# A minibinder against protein slowmo homolog 2

Target, protein slowmo homolog 2 isoform X2 from Boreoeutheria: MKIWTSEHVFDHPWETVTTAAMQKYPNPMNPSVVGVDVLDRHIDPSGKLHSHRLLSTEWGLPSIVKSLIGAARTKTYVQEHSVVDPVEKTMELKSTNISFTNMVSVDERLIYKPHPQDPDKTVLTQEAIITVKGVSLSSYLEGLMASTISSNASKVRPRSNGMGNT

Starting design, an 85-residue minibinder: MTTKELEKLLALAIAEMGVVTFANGKSRIKFKIAIYEAFLEVLEEEKEEAKKEGNKKMVKVFKILAKYLRRHIKRLKKKAKKLKQ

Backbone model:
Amino acid sequence: MKIWTSEHVFDHPWETVTTAAMQKYPNPMNPSVVGVDVLDRHIDPSGKLHSHRLLSTEWGLPSIVKSLIGAARTKTYVQEHSVVDPVEKTMELKSTNISFTNMVSVDERLIYKPHPQDPDKTVLTQEAIITVKGVSLSSYLEGLMASTISSNASKVRPRSNGMGNT
Amino acid sequence: MTTKELEKLLALAIAEMGVVTFANGKSRIKFKIAIYEAFLEVLEEEKEEAKKEGNKKMVKVFKILAKYLRRHIKRLKKKAKKLKQ
């Protein structure tokens, strides 16, 4: 398990930063996100705006890996829940992967707040908890190696079959 | 591609499959490093378990993947030093 944290200061007011954070993918600065679906949006009894989004990601996998696991398995999905509190001027995003949860879990929390000394700036605090499940990882790798060995055997055999093939 | 090269690529692909980050530039590279370090730690543990089980093939696989991840982490750390946020 690894914990990762980061802090970043934007030179823009909170309303500008949080509006941009909620509005647009694909984003040149995060090209891995290839799709966003808003699953639900509502205002709770305390006046906070809740949004639930499904993010589709596509990583630049080498072509030989894509051929082994299939093109449909090159996309991964992340669920995101955001809460905007307009009174306190906070936006909190919590996200988790819903793909490959048997092998890896990445839980992220992002908090956007106005800078305490400058209202024209915004502070983003990020926290992630990364958990890798070793037994499932070992089993997955053994399966991929078995599949790769079978494919390589086909490639090294003579192309023509002496007995004929359809 | 050799079996070793494929094992390296599979480790990298697995490390990146479950990850989305909204960080950019230097912070994104540091986040990737954290993910790869988490995988490296688990690969070292699984290597020791494979040794106890006498699974020499998987011991070799884990050694190769760990070596590749260490080298890739080193390259990413150098890249992060060159970037400004």

The site combines a sheet with neighboring helices. Binder helix 2 lies against the target's strand residues Trp4, Val106, Glu108, Ile130 and Val132, while helices 1 and 3 meet the helical stretch from Leu137 to Thr148. The loop after binder helix 1 reaches target Tyr25, Asn30 and Val78.

All structures and binding outcomes here are predictions from modeled complexes, not measurements. Each design is made from the baseline, the best design so far, and compared with it.

## 1. V19T and F39R

V19T with F39R is predicted to leave the binder's hold far looser, and the baseline stands. The variant has no reliable pose to inspect. In the baseline, the binder's loop residue Val19 only grazes target Val106, but Phe39 in helix 2 rests against target Val104, Val132 and Leu137. Putting a charge into that hydrophobic patch is the likelier cause, though the two replacements are not separated.

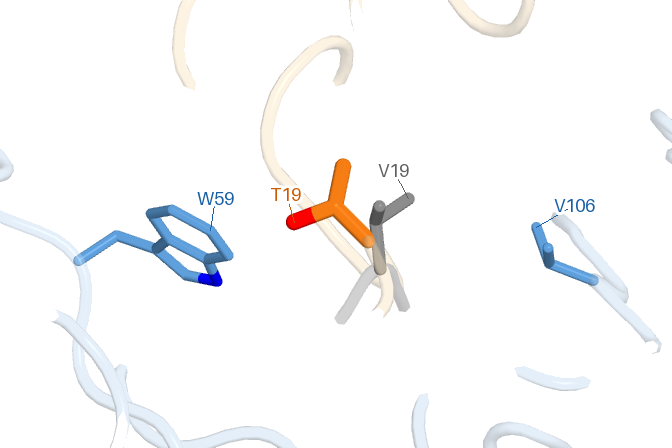
V19T near target Trp59 and Val106, with the old side chain gray, the new one orange and target residues blue. Here and below, any dashes link polar atoms that lie close in one sampled model; the discussion ignores those that don't recur across predictions.

## 2. L6I, I14Y and M58S

The L6I, I14Y and M58S variant shows no predicted gain or loss and is set aside. In binder helix 1, Leu6 meets target Thr148 and Ile14 meets Leu137 and Leu141; in helix 3, Met58 meets Glu142. None of the new side chains holds a steady contact. The pose shifts, however, and binder Thr21 gains a backbone hydrogen bond to target Gln126 while Met17 reaches Val104, which may offset the losses.

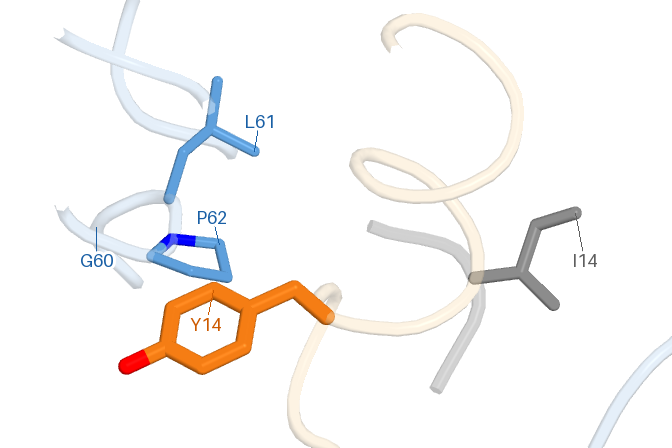
I14Y near target Gly60, Leu61 and Pro62, with the old binder laid onto the new pose.

## 3. L10T and E37D

My read on L10T with E37D is probably no real difference in predicted affinity, so neither is kept. Binder Leu10 in helix 1 touches target Leu144, whereas the smaller threonine just brushes Leu141. In helix 2, Asp37 retains the contact of Glu37 with target Lys2, along with its charge. The Leu10 contact appears dispensable here.

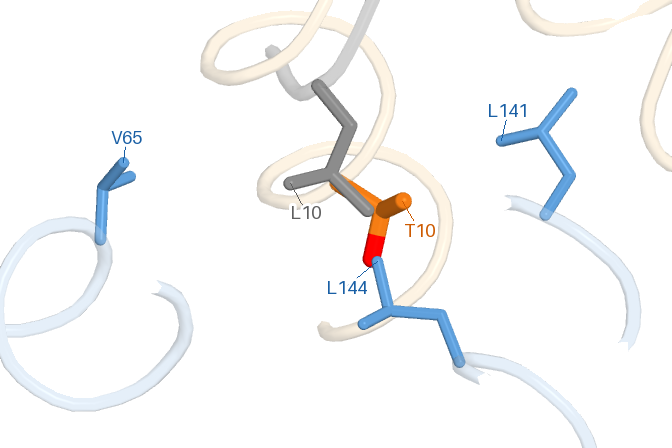
L10T beside target Val65, Leu141 and Leu144.

## 4. F22A and A38R

For F22A with A38R, the call is much weaker predicted binding, with no trustworthy pose, and both are dropped. The binder's loop residue Phe22 loses the ring that lay against target Tyr25 and Leu110. Ala38 in helix 2 sits against target Ile130, where a long, charged arginine may not fit. This design alone cannot divide the blame.

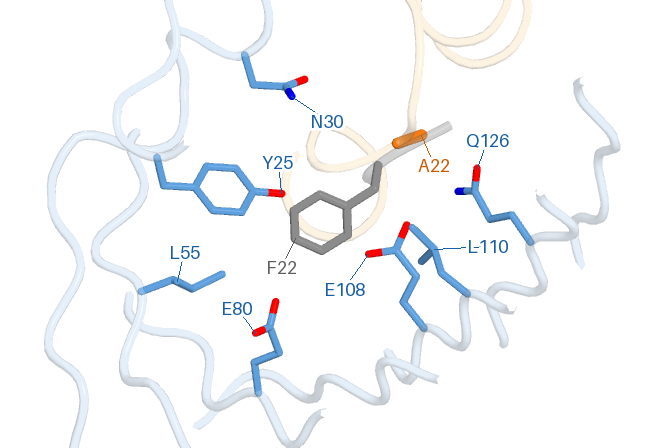
F22A among target Tyr25, Asn30, Leu110 and Gln126.

## 5. L12F, A13I and F22A

L12F, A13I and F22A together leave the predicted hold tighter, and this design becomes the baseline. In binder helix 1, Leu12 has no steady partner, but Phe12 reaches target Leu61, Ile69 and Phe100, a hydrophobic group well suited to an aromatic ring. Ile13 loses alanine's faint contact with target Leu61, and Ala22 only skims Leu110 and Tyr112.

The pose also shifts, bringing binder Met1 onto target Leu68 and Leu144 and letting Glu16 hydrogen-bond to Thr76. Phe12 is a plausible contributor but is not isolated. Since F22A is tolerated here, suspicion in design 4 falls on A38R.

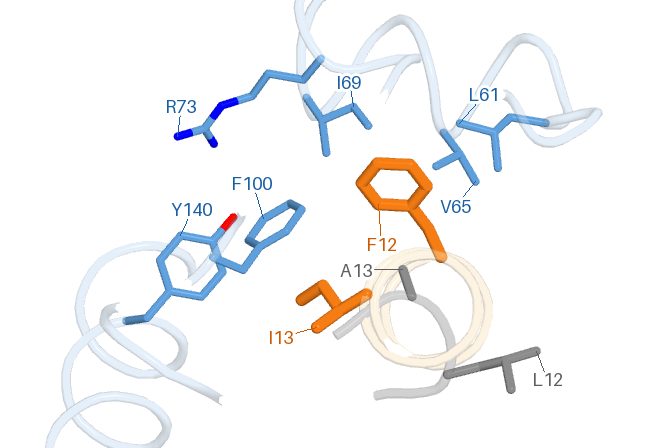
L12F and A13I near target Leu61, Val65, Ile69 and Phe100, with the old binder laid onto the new pose.

## 6. A22L and M58Y

The A22L and M58Y variant is predicted to bind far worse and is dropped. Binder Ala22 lies lightly against target Leu110 and Tyr112, and Met58 lies against Leu141 and Glu142. Both replacements add bulk, but position 22 has already housed phenylalanine in the earlier pose, so size alone is a poor explanation there. Without a dependable model of the complex, the cause stays open.

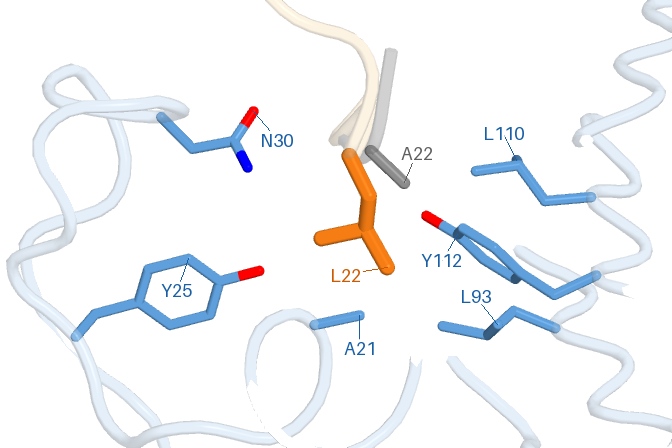
A22L near target Tyr25, Leu110 and Tyr112.

## 7. E16T and T21R

I read E16T with T21R as a probable loss in predicted affinity, and the baseline stays. Binder Glu16 in helix 1 hydrogen-bonds to target Trp59 and Thr76; the shorter threonine keeps neither bond and merely grazes Val106. In the loop, Thr21 hydrogen-bonds to target Glu108, while Arg21 bonds to Tyr25 and Ser95, forms a salt bridge with Glu80 and makes backbone bonds to Glu108 and Gln126.

The pose shifts, and binder Met1 leaves target Leu68, Leu144 and Met145. Arginine's new bonds apparently do not repay what helix 1 gives up.

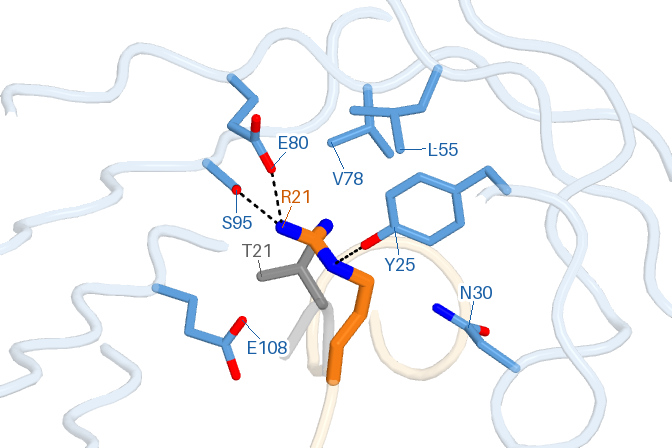
T21R among target Tyr25, Glu80, Ser95 and Glu108.

## 8. R28F, F31L and V42R

The prediction for R28F, F31L and V42R, all in helix 2, is weakened binding, so none carries forward. Binder Phe31 spans target Trp4, Val106, Glu108, Ala128 and Ile130, whereas leucine reaches only Trp4 and adds nothing in exchange. Phe28 touches target Asn30 but cannot make arginine's hydrogen bond to it. Arg42 keeps valine's contact with target Val132 and adds Gly134. Binder Glu16 also loses its bond to target Thr76, so several losses may contribute.

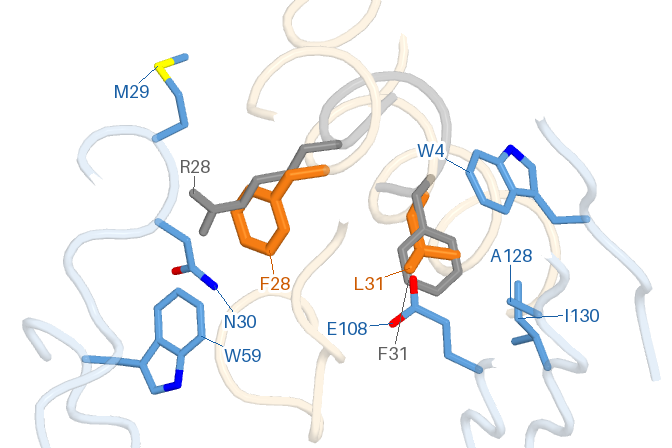
F31L and R28F near target Trp4, Asn30, Glu108 and Ile130.

## 9. R28N and F31M

R28N with F31M leaves the modeled grip looser, and the baseline is retained. Binder Asn28 loses arginine's bond to target Asn30. Flexible Met31 keeps target Trp4, Glu108 and Ala128 but gives up Val106 and Ile130. As the pose shifts, binder Phe12 leaves target Phe100 and Glu16 again loses Thr76. Like design 8, this suggests that changes in helix 2 can disturb helix 1.

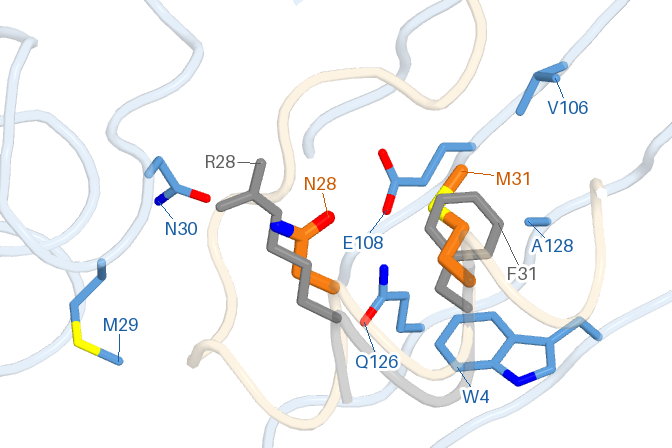
F31M and R28N near target Trp4, Asn30, Val106 and Glu108.

## 10. G25N and M58R

The G25N and M58R variant is expected to bind about as well as the baseline and is not adopted. Binder position 25, in helix 2, has no steady target contact either way. Arg58 forms a salt bridge with target Glu142, but methionine's contact with Leu141 disappears, as does the hydrogen bond from binder Asn55 to Glu142. This looks like an even trade.

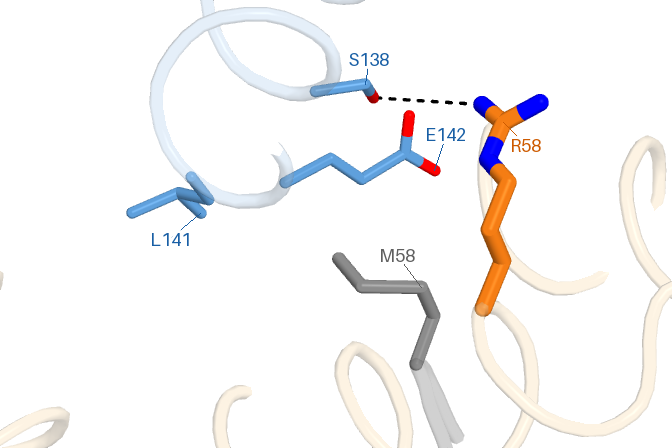
M58R beside target Ser138, Leu141 and Glu142.

## 11. F31W, V42Q and F62H

My read on F31W, V42Q and F62H is probably a large loss in predicted affinity; no credible pose emerges, and all are discarded. Tryptophan may crowd the space binder Phe31 occupies between target Trp4 and Ile130. The other replacements add polarity where binder Val42 meets target Val132 and where Phe62, in helix 3, meets Ser138. Any of them could be responsible.

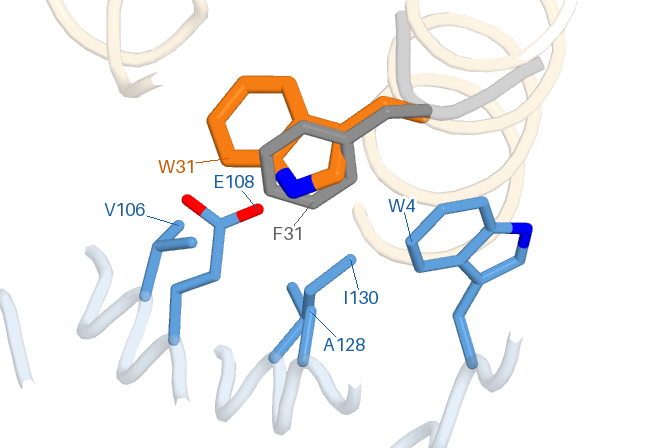
F31W among target Trp4, Val106, Glu108 and Ile130.

## 12. T21L, N24F and G25M

For T21L, N24F and G25M, computed binding is greatly weakened, and the baseline holds. The binder loop loses hydrogen bonds from Thr21 to target Glu108 and from Asn24 to His8. Leu21 finds no steady partner and Met25 just brushes target Asn30.

Phe24 does settle against target Ser95, Thr96, Asn97, Val106 and Glu108, but in a shifted pose that takes binder Met1 off Leu68 and Leu144. A ring on this largely polar surface seems a poor substitute for the loop's hydrogen bonds.

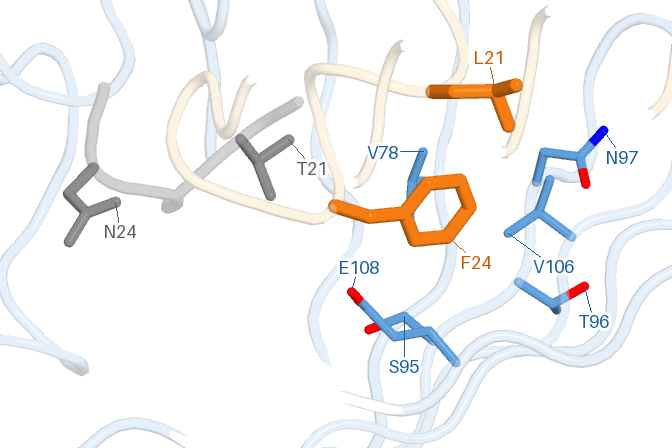
N24F and T21L near target Ser95, Asn97 and Glu108, with the old binder laid onto the new pose.

## 13. V20R and F31K

V20R with F31K leaves the predicted hold far tighter, making this the new baseline. The binder's loop residue Val20 hardly reaches target Glu108. Arg20 forms a salt bridge with it, lies along Val78, Thr96 and Val106, and hydrogen-bonds to the Ser95 side chain and the backbones of Ser95 and Val106.

Lys31 gives up much of phenylalanine's hydrophobic contact but keeps target Trp4 and also pairs with Glu108, a compensation leucine and methionine cannot offer. Binder Leu6 gains target Leu141, Leu144 and Met145 as well. Complementing the charge of Glu108 probably drives the gain, though neither replacement is tested alone.

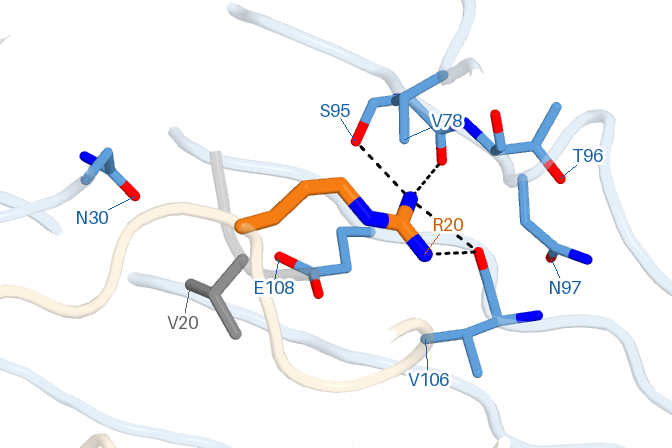
V20R among target Val78, Ser95, Val106 and Glu108.

## 14. E5Q, E16I and S27K

The E5Q, E16I and S27K variant is predicted to bind far worse, lacks a reliable pose and is dropped. In the baseline, binder Glu16 hydrogen-bonds to target Thr57, Trp59 and Thr76, which an isoleucine side chain cannot do. Ser27 in helix 2 bonds to target Ser6, a close pairing that lysine may overshoot. The change at Glu5, against target Ile64 in helix 1, looks milder, but the effects are not separated.

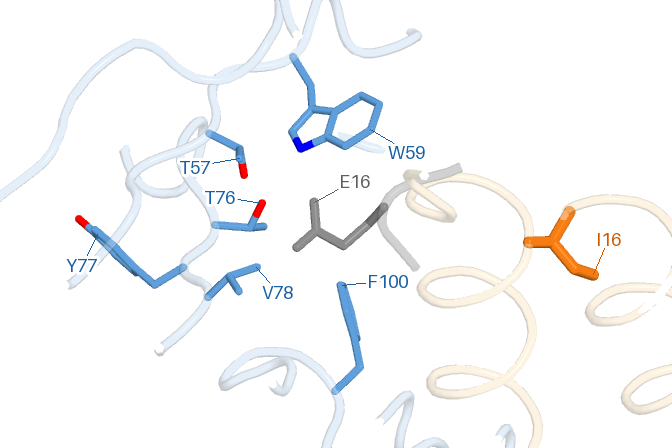
E16I near target Thr57, Trp59 and Thr76, with the variant laid onto the earlier design's pose.

## 15. E16R, R20H and L65M

I read E16R, R20H and L65M as a likely steep fall in predicted affinity, so the baseline remains. Binder Arg16 still touches target Trp59 but loses glutamate's hydrogen bonds. His20 keeps a bond to target Ser95, yet lacks arginine's salt bridge to Glu108 and its bonds to the target backbone. In helix 3, Met65 sits more fully against target Leu141 than leucine does, while binder Leu6 loses that same helix. Disrupting both polar networks is the likely cost.

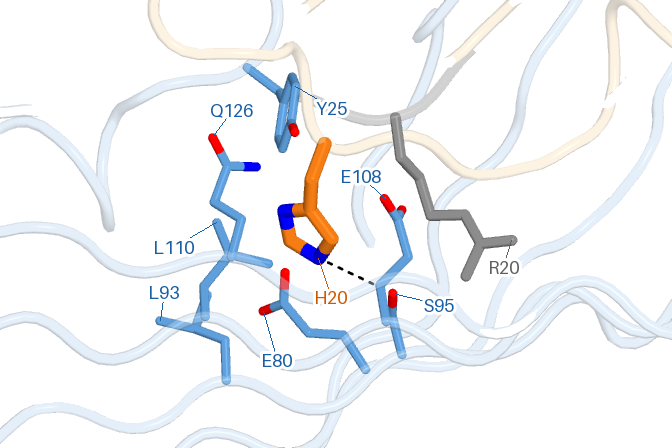
R20H near target Glu80, Ser95, Glu108 and Leu110.

## 16. K8F, A22V and L43M

For K8F, A22V and L43M, the call is weakened predicted binding, and none is kept. Each turns a faint contact into a firmer one: binder Phe8 in helix 1 meets target Ile64 and Val65, Val22 in the loop meets Trp4, and Met43 in helix 2 meets Leu137. Meanwhile binder Leu6 loses target Leu141 and Leu144, and Ala23 loses its backbone bond to Gln126. The added contacts may come at the expense of more useful ones.

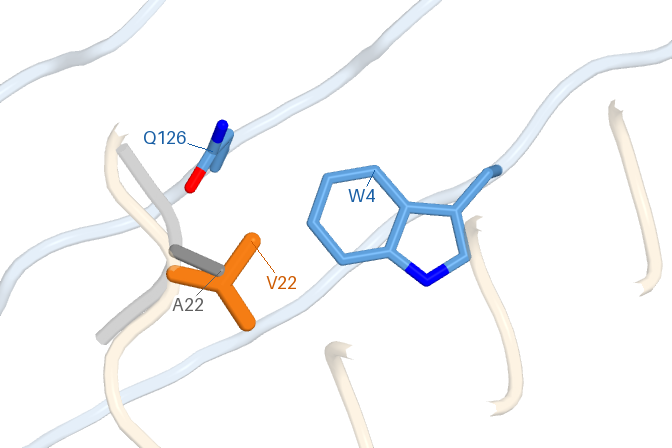
A22V beside target Trp4 and Gln126.

## 17. A15N, R20E and I35V

A15N, R20E and I35V leave the predicted hold looser, and the baseline stands. Binder Glu20 reverses the charge facing target Glu108 and trades arginine's whole network for a backbone bond to Tyr25. Asn15 in helix 1 loses alanine's contact with target Trp59, while Val35 in helix 2 keeps isoleucine's contact with Ile130. The backbone bonds from binder Thr21 and Ala23 to target Gln126 also vanish. Charge repulsion plausibly unsettles the loop, although A15N may contribute.

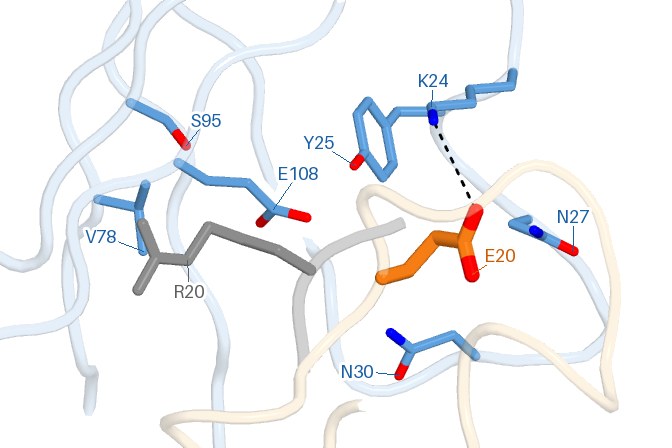
R20E near target Tyr25, Ser95 and Glu108.

## What the predictions favor

The best overall is design 13, which carries L12F, A13I, V20R, F22A and F31K. It is predicted to bind far better than the start, with a confidently modeled interface.

Final sequence: MTTKELEKLLAFIIAEMGVRTAANGKSRIKKKIAIYEAFLEVLEEEKEEAKKEGNKKMVKVFKILAKYLRRHIKRLKKKAKKLKQ

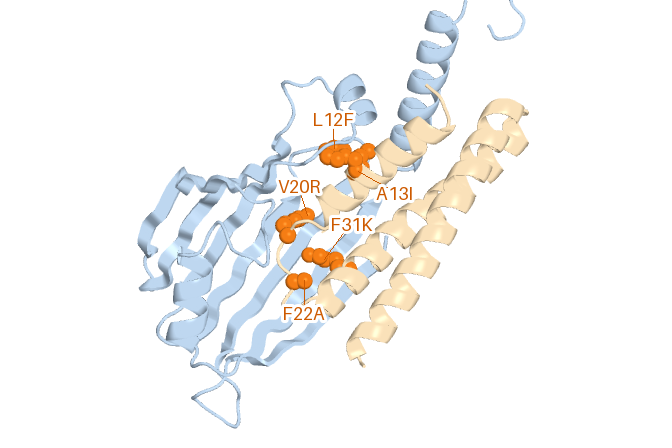
The whole final complex, with the target pale blue, the binder pale orange and side chains that differ from the start as orange spheres.

The predictions favor positive charge around target Glu108, supplied by binder Arg20 and Lys31, whose long side chains also cover nearby hydrophobic surface. They favor glutamate at binder position 16 for target Thr57, Trp59 and Thr76, and hydrogen bonds from binder Thr21, Ala23, Asn24 and Ser27 to target Asn30, Gln126, His8 and Ser6.

Hydrophobic contacts flank this polar center. Binder Phe12 fits against target Trp59, Leu61, Val65 and Phe100, while Met1 and Leu6 cover the helix around Leu144. In helix 2, small Ala38 sits against target Ile130, and Phe39 against Val104, Val132 and Leu137. Binder positions 10, 37 and 58 tolerate some change without predicted benefit.

The models argue against arginine at binder positions 38 and 39, replacing Glu16 or Arg20, and exchanging the loop's hydrogen bonds for hydrophobic bulk. Because every design combines replacements, these preferences are inferences, best supported where different designs agree.